Student: These are the two sequences I have, target first.
Target, a lysozyme inhibitor LprI family protein from unclassified Aquirufa: MKKTLTILFLCLCSSISYAQSQWDMTMESDREFKKADKELNVVYQKILTKYAKNTEFIKALRESERLWVKFRLAELNMRFPGTDKKYYGSVLPMCVNGLAERITKKRIAELKQWLKPQKDGEVCTGSIGDTTAD
Starting antibody Fv, VH then VL: VH: EVQLVQSGAEVKKPGESLKISCKGSGYDLIMAFDSWVRQMPGKGLEWMGFIYVFSSVTNYAPSFQGQVTISADKSISTAYLQWSSLKASDTAMYYCARIVIYDDGPAFLSWGQGTLVTVSS VL: DIQMTQSPSSLSASVGDRVTITCRASQSISSYLAWYQQKPGKAPKLLIYAASSLQSGVPSRFSGSGSGTDFTLTISSLQPEDFATYYCQQGYSAPLTFGQGTKVEIK
Where does the antibody sit?

Tutor: Mostly on helices of the target. Trp23 is a broad aromatic patch near both chains: VH Phe50 and Pro106 and VL Ala94 and Leu96 all lie against it. CDR-H1 and CDR-H2 cover a greasy stretch that includes Phe33, Leu73, Leu76, Leu92, Pro93 and Val96. Charged residues are mixed in, among them Asp30, Arg31, Asp37 and Arg72. Residues are numbered sequentially along each chain. Nobody has measured binding here: the structures and the effects of each change all come from a prediction model.

Student: Start with CDR-H2. What does VH phenylalanine 50 to leucine do against Trp23?

Tutor: It is expected to help, so leucine 50 enters the parent. Both side chains rest on Trp23, so that contact survives the swap. Around it, VL Tyr32 gains contact with Met27, while VH Phe33 loses Met27 and Asp30 and VL Ala94 loses Trp23. Perhaps the smaller leucine simply fits better beside the indole, but this mixed set of contacts doesn't settle it.

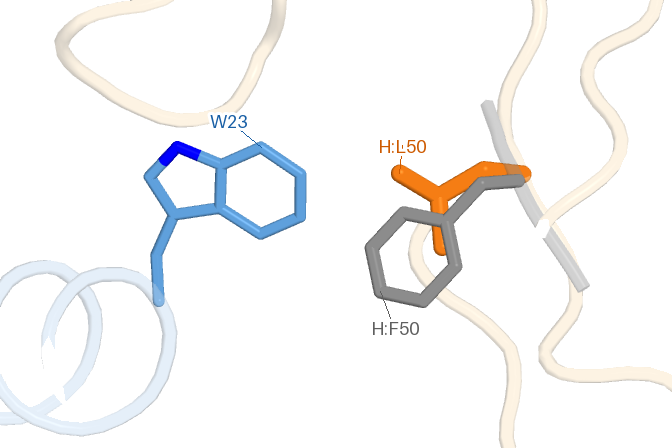
VH phenylalanine 50 to leucine, with the old side chain gray, the new one orange and target Trp23 blue. Each close-up shows one of several predicted models, with close polar atoms joined by dashes; a bond that most other predictions lack is treated as absent in the text.

Student: Next, a double variant: VH serine 55 to phenylalanine in CDR-H2, with VH isoleucine 101 to glycine in CDR-H3.

Tutor: Computed binding goes down sharply, and the parent stays as it was. Before the changes, Ser55 only grazes Lys85, while Ile101 lies against Met27 and Asp30. Afterwards the model cannot place either new residue with confidence. Glycine removes a whole side chain from the Met27 contact, and phenylalanine adds a large one at the other spot; either could be responsible, and this variant can't separate them.

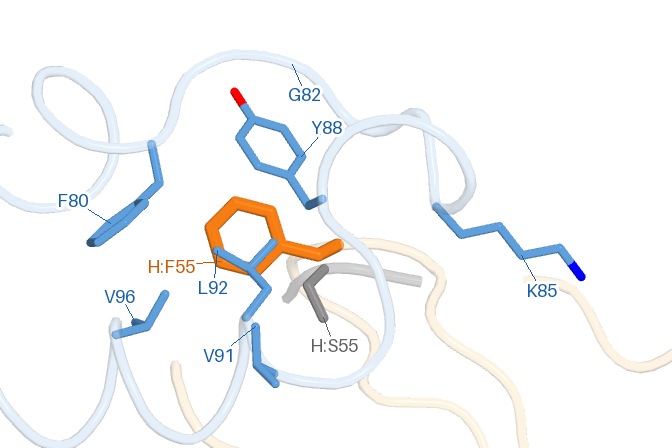
VH serine 55 to phenylalanine, with target Phe80, Gly82, Lys85, Tyr88, Val91, Leu92 and Val96.

Student: What about VH aspartate 28 to alanine, in CDR-H1?

Tutor: This variant is inferior by the score and is set aside. In the parent, Asp28 forms a salt bridge with Arg72. Alanine has no charge and finds no lasting partner on the target. The whole pose shifts too: Met31 trades Phe33 for Thr26, Phe54 leaves Leu73 and Ile101 leaves Asp30, though Ile30 and Tyr52 pick up Val96 and Leu92. The lost charge pairing is a likely reason.

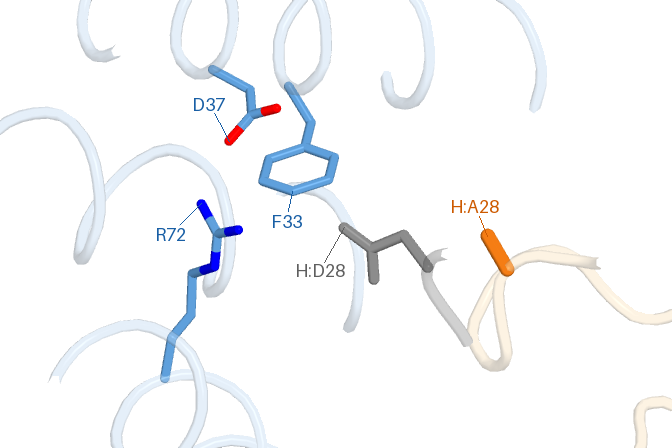
VH aspartate 28 to alanine, with target Phe33, Asp37 and Arg72.

Student: Now two changes together: VH isoleucine 101 to glutamine in CDR-H3 and VL tyrosine 92 to histidine in CDR-L3.

Tutor: The pair is expected to enhance affinity, and both changes join the parent. Ile101 offers only greasy contact to Met27 and Asp30. Gln101 hydrogen-bonds to Asp30 and also touches Arg31, and a polar side chain plausibly suits that charged pair better. At VL 92, the backbone bond to Gln20 persists and one to Trp23 appears, while neighbouring Gly91 gives up its own bond to Trp23. Since the changes arrive together, neither can claim the gain alone.

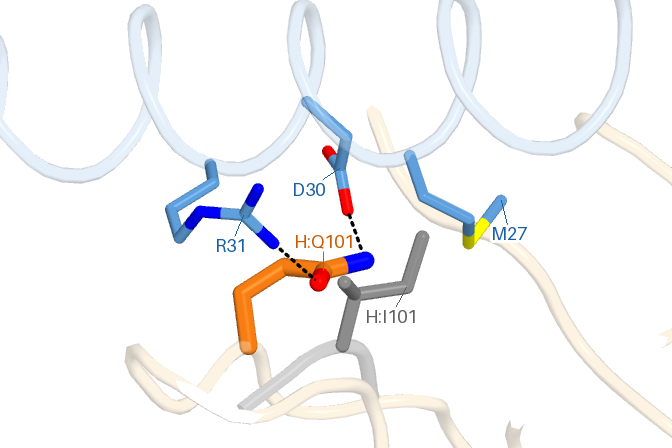
VH isoleucine 101 to glutamine, with target Met27, Asp30 and Arg31.

Student: Staying in CDR-L3, how does VL serine 93 to glutamate do?

Tutor: It is expected to hurt, so serine stays. Ser93 hydrogen-bonds to Gln20. Glu93 loses that bond and only brushes Ser21 and Trp23, although Gly91 regains a backbone bond to Trp23. One inference is that the larger side chain sits poorly in a place where small serine fits.

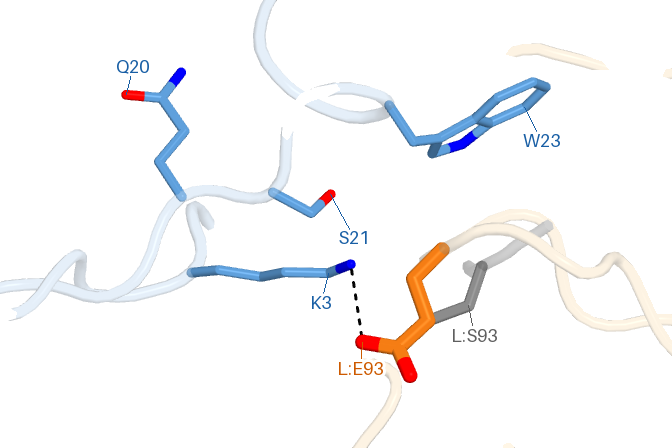
VL serine 93 to glutamate, with target Lys3, Gln20, Ser21 and Trp23.

Student: And a greasy side chain at the same place, VL serine 93 to isoleucine?

Tutor: That is inferior by the score as well, and the parent is unchanged. Isoleucine swaps the hydrogen bond to Gln20 for plain contact with it. His92 also comes to rest on Gln20, and Gly91 bonds to Trp23 through its backbone. More contact does not mean a better prediction here; isoleucine, like glutamate, is bulkier than serine.

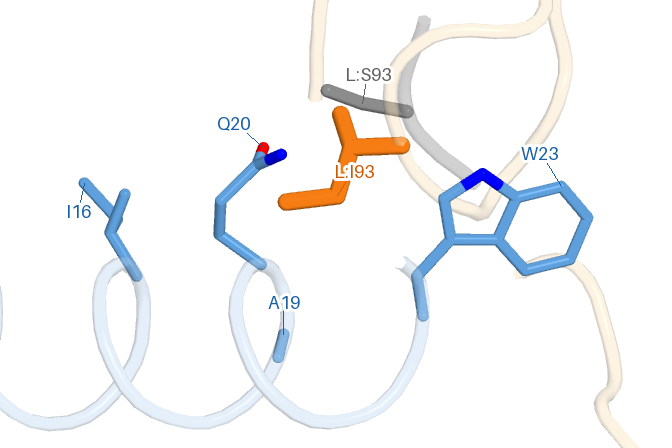
VL serine 93 to isoleucine, with target Ile16, Ala19, Gln20 and Trp23.

Student: Trp23 is large and greasy. Does VL alanine 94 to leucine cover it better?

Tutor: Computed binding goes down, and alanine is kept. Both side chains lie against Trp23, and VH Gln101 even gains contact with Met27. The contacts therefore don't explain the loss. Leucine's extra size may cost something in this spot, but that is a guess.

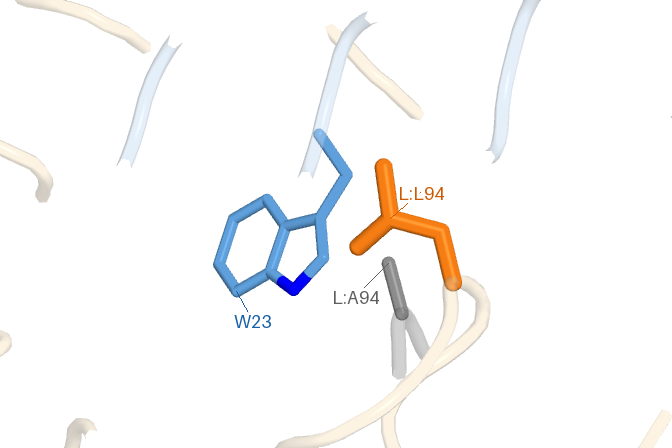
VL alanine 94 to leucine, with target Trp23.

Student: Back in CDR-H2, consider VH phenylalanine 54 to methionine with VH serine 56 to glycine.

Tutor: Together they are expected to reduce affinity, so neither is adopted. Phe54 spans Leu73, Leu76, Asn77 and Val96; Met54 keeps only Leu76 and Val96. Ser56 has no lasting contact, whereas Gly56 makes a backbone hydrogen bond to Lys85. Phe33 also loses Asp30. The narrower reach of methionine is a reasonable suspect, though the paired change leaves it unproven.

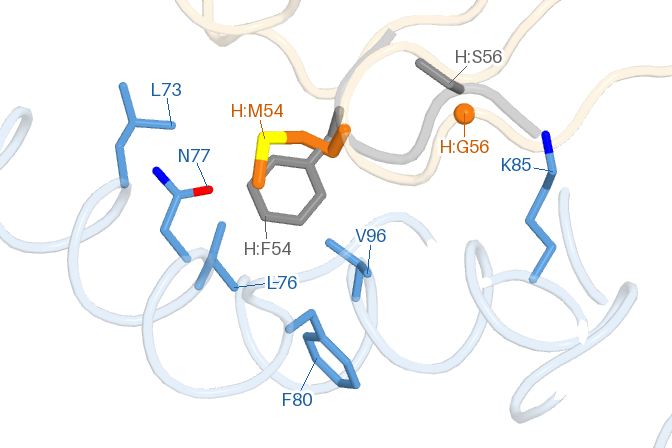
VH phenylalanine 54 to methionine and serine 56 to glycine, with target Leu73, Leu76, Asn77, Phe80, Lys85 and Val96.

Student: VH valine 100 to glutamine, in CDR-H3: does that residue reach the target at all?

Tutor: It does not, before or after, yet the variant is superior by the score and becomes the parent. The differences appear elsewhere: VH Leu29 now rests on Lys34 and Asp37, and VL Gly91 makes a backbone hydrogen bond to Trp23. Any benefit would have to be indirect, and the contacts don't show how it arises.

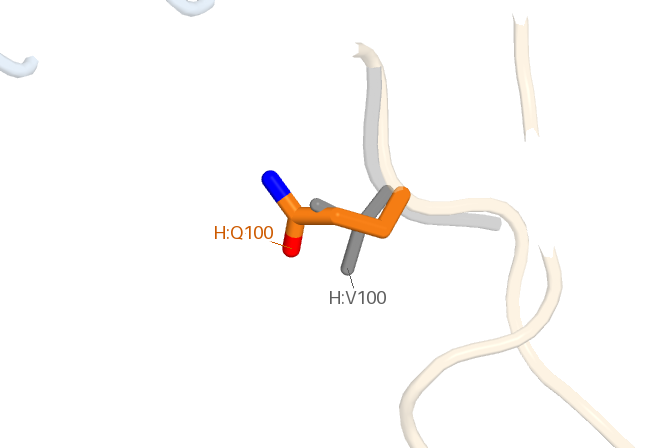
VH valine 100 to glutamine, with no target residue close enough to draw.

Student: Against this new parent, what does VL serine 93 to threonine do?

Tutor: It is expected to hurt, and serine remains. Ser93 now merely grazes Gln20 and Trp23. Threonine hydrogen-bonds to Gln20 and lies against it, which looks like an improvement, while VH Leu29 loses Asp37. The local contacts don't account for the result. It does fit the idea that this position dislikes added bulk, since threonine too is larger than serine.

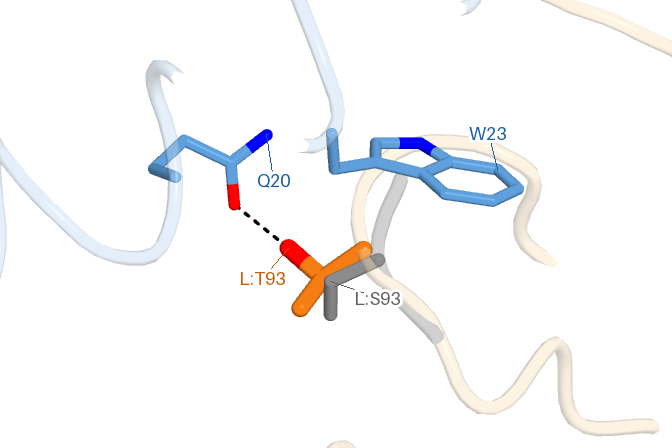
VL serine 93 to threonine, with target Gln20 and Trp23.

Student: VH serine 55 to glycine, on its own this time?

Tutor: Computed binding is about level with the parent, which is retained. Ser55 rests on Leu92, and Gly55 only skims it. The small serine side chain apparently contributes little to the prediction.

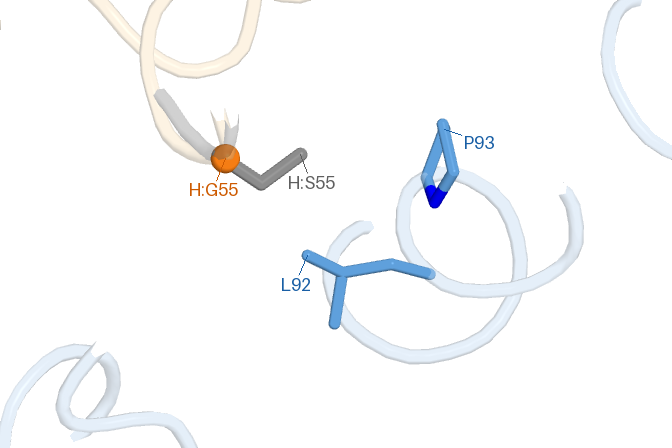
VH serine 55 to glycine, with target Leu92 and Pro93.

Student: Here is another pair: VH isoleucine 99 to phenylalanine in CDR-H3 and VL leucine 96 to methionine in CDR-L3.

Tutor: Computed binding goes down heavily, and both changes are dropped. Oddly, both direct contacts survive: residue 99 still lies on Met27 and residue 96 on Trp23. The losses are in CDR-H1, where Leu29 leaves Lys34 and Asp37 and Met31 leaves Leu76, while Tyr52 gains Thr26. Bulky phenylalanine might disturb the packing, but the pair can't tell us which change matters.

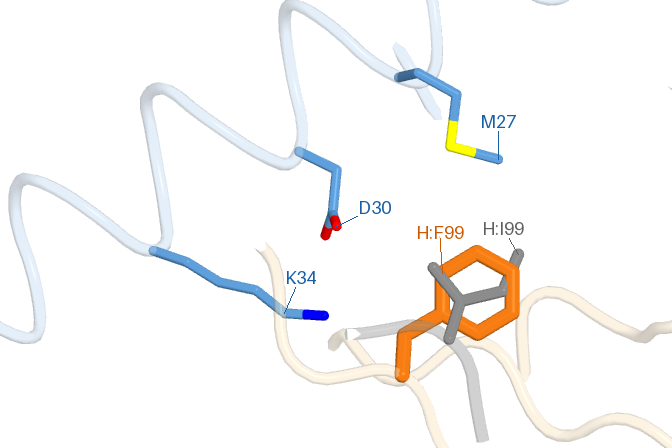
VH isoleucine 99 to phenylalanine, with target Met27, Asp30 and Lys34.

Student: How about VH glutamine 101 to glycine with VL histidine 92 to tyrosine?

Tutor: This variant is far inferior by the score, so glutamine and histidine stay. Gln101 hydrogen-bonds to both Asp30 and Arg31; Gly101 keeps only a backbone bond to Asp30. His92 bonds to Gln20, and through its backbone to Trp23, whereas Tyr92 just grazes Trp23 and Asp24. VH Asp103 gains a salt bridge with Arg31 and Pro106 gains Trp23, but these don't offset the drop. Lost polar contacts are a plausible cause, with the blame shared between two changes.

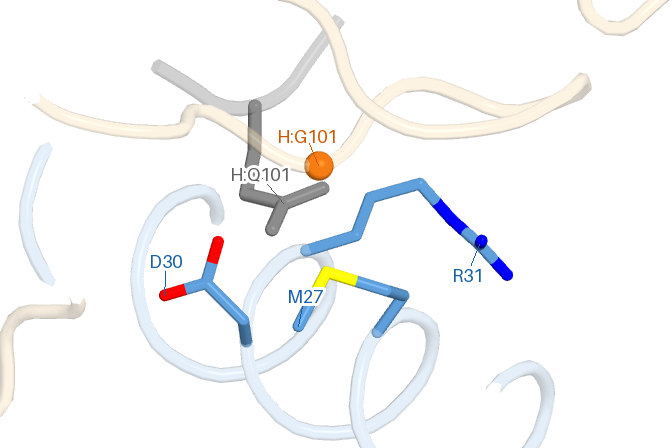
VH glutamine 101 to glycine, with target Met27, Asp30 and Arg31.

Student: VH aspartate 103 to leucine, also in CDR-H3?

Tutor: It is expected to hurt badly, and aspartate stays. Asp103 barely reaches Arg31 in the parent, yet with leucine the model has no trustworthy placement for the residue. Removing a negative charge near positive Arg31 is the simplest explanation, though such a light contact hardly predicts so large an effect.

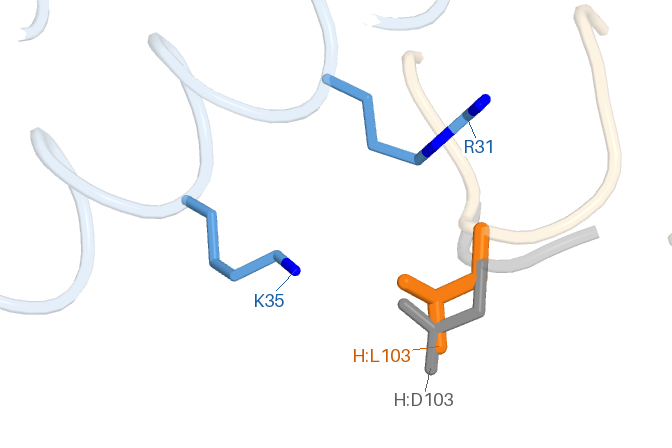
VH aspartate 103 to leucine, laid onto the parent's pose, with target Arg31 and Lys35.

Student: And VH leucine 29 to lysine, in CDR-H1?

Tutor: It is expected to reduce affinity, and the parent holds. Leu29 rests on Lys34 and Asp37, while Lys29 settles against nothing. Asp28 regains its salt bridge with Arg72 but also sits near Asp37, a like charge. Losing leucine's greasy contact probably outweighs the regained pairing.

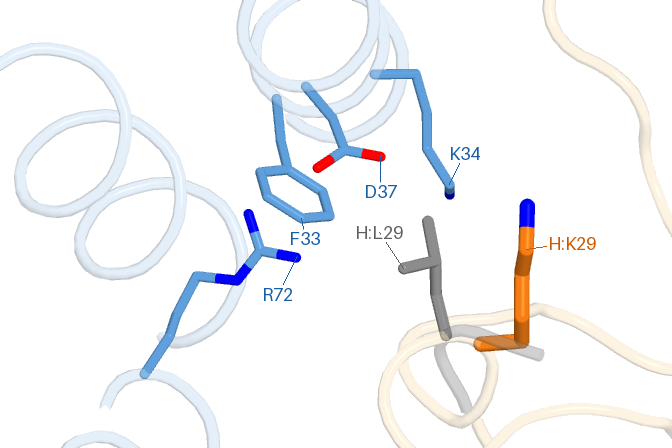
VH leucine 29 to lysine, with target Phe33, Lys34, Asp37 and Arg72.

Student: So which design is the best overall?

Tutor: The one carrying VH leucine 50, glutamine 100 and glutamine 101, plus VL histidine 92. It is far superior to the starting design by the score, and its modelled interface is confident.
Best design, VH then VL: VH: EVQLVQSGAEVKKPGESLKISCKGSGYDLIMAFDSWVRQMPGKGLEWMGLIYVFSSVTNYAPSFQGQVTISADKSISTAYLQWSSLKASDTAMYYCARIQQYDDGPAFLSWGQGTLVTVSS VL: DIQMTQSPSSLSASVGDRVTITCRASQSISSYLAWYQQKPGKAPKLLIYAASSLQSGVPSRFSGSGSGTDFTLTISSLQPEDFATYYCQQGHSAPLTFGQGTKVEIK

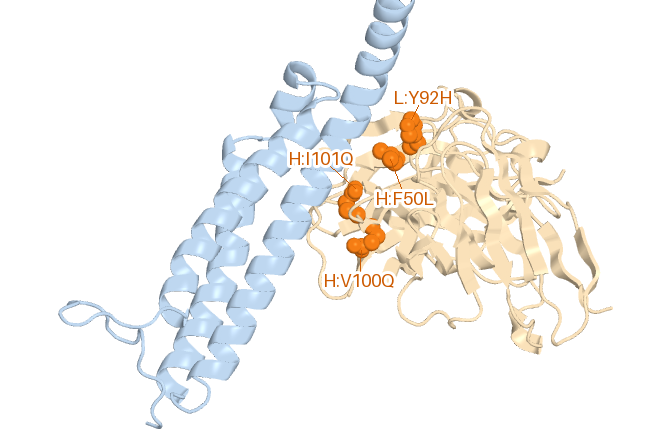
The whole final complex, target pale blue and antibody pale orange, with the changed side chains as orange spheres.

Student: What does this target want from a binder, then?

Tutor: The predictions favor greasy side chains over the helices, fitted rather than enlarged. On Trp23, they favor leucine at VH 50 and alanine at VL 94, with leucine kept at VL 96. VH Phe54 covers Leu73, Leu76 and Val96, and shrinking it looks risky, though that was seen only in a pair. VH Leu29 should stay greasy, since lysine there loses its contacts.

Near Asp30 and Arg31, polar glutamine at VH 101 is favored, but always alongside another change, so its own share is uncertain. Aspartate is favored at VH 103, near Arg31, and at VH 28, where it can pair with Arg72. VL 93 favors small serine over glutamate, isoleucine and threonine. VH 55 accepts serine or glycine equally; phenylalanine there fails only in company. What the predictions advise against is adding bulk where the fit is already close, and removing charge beside Arg31 or Arg72.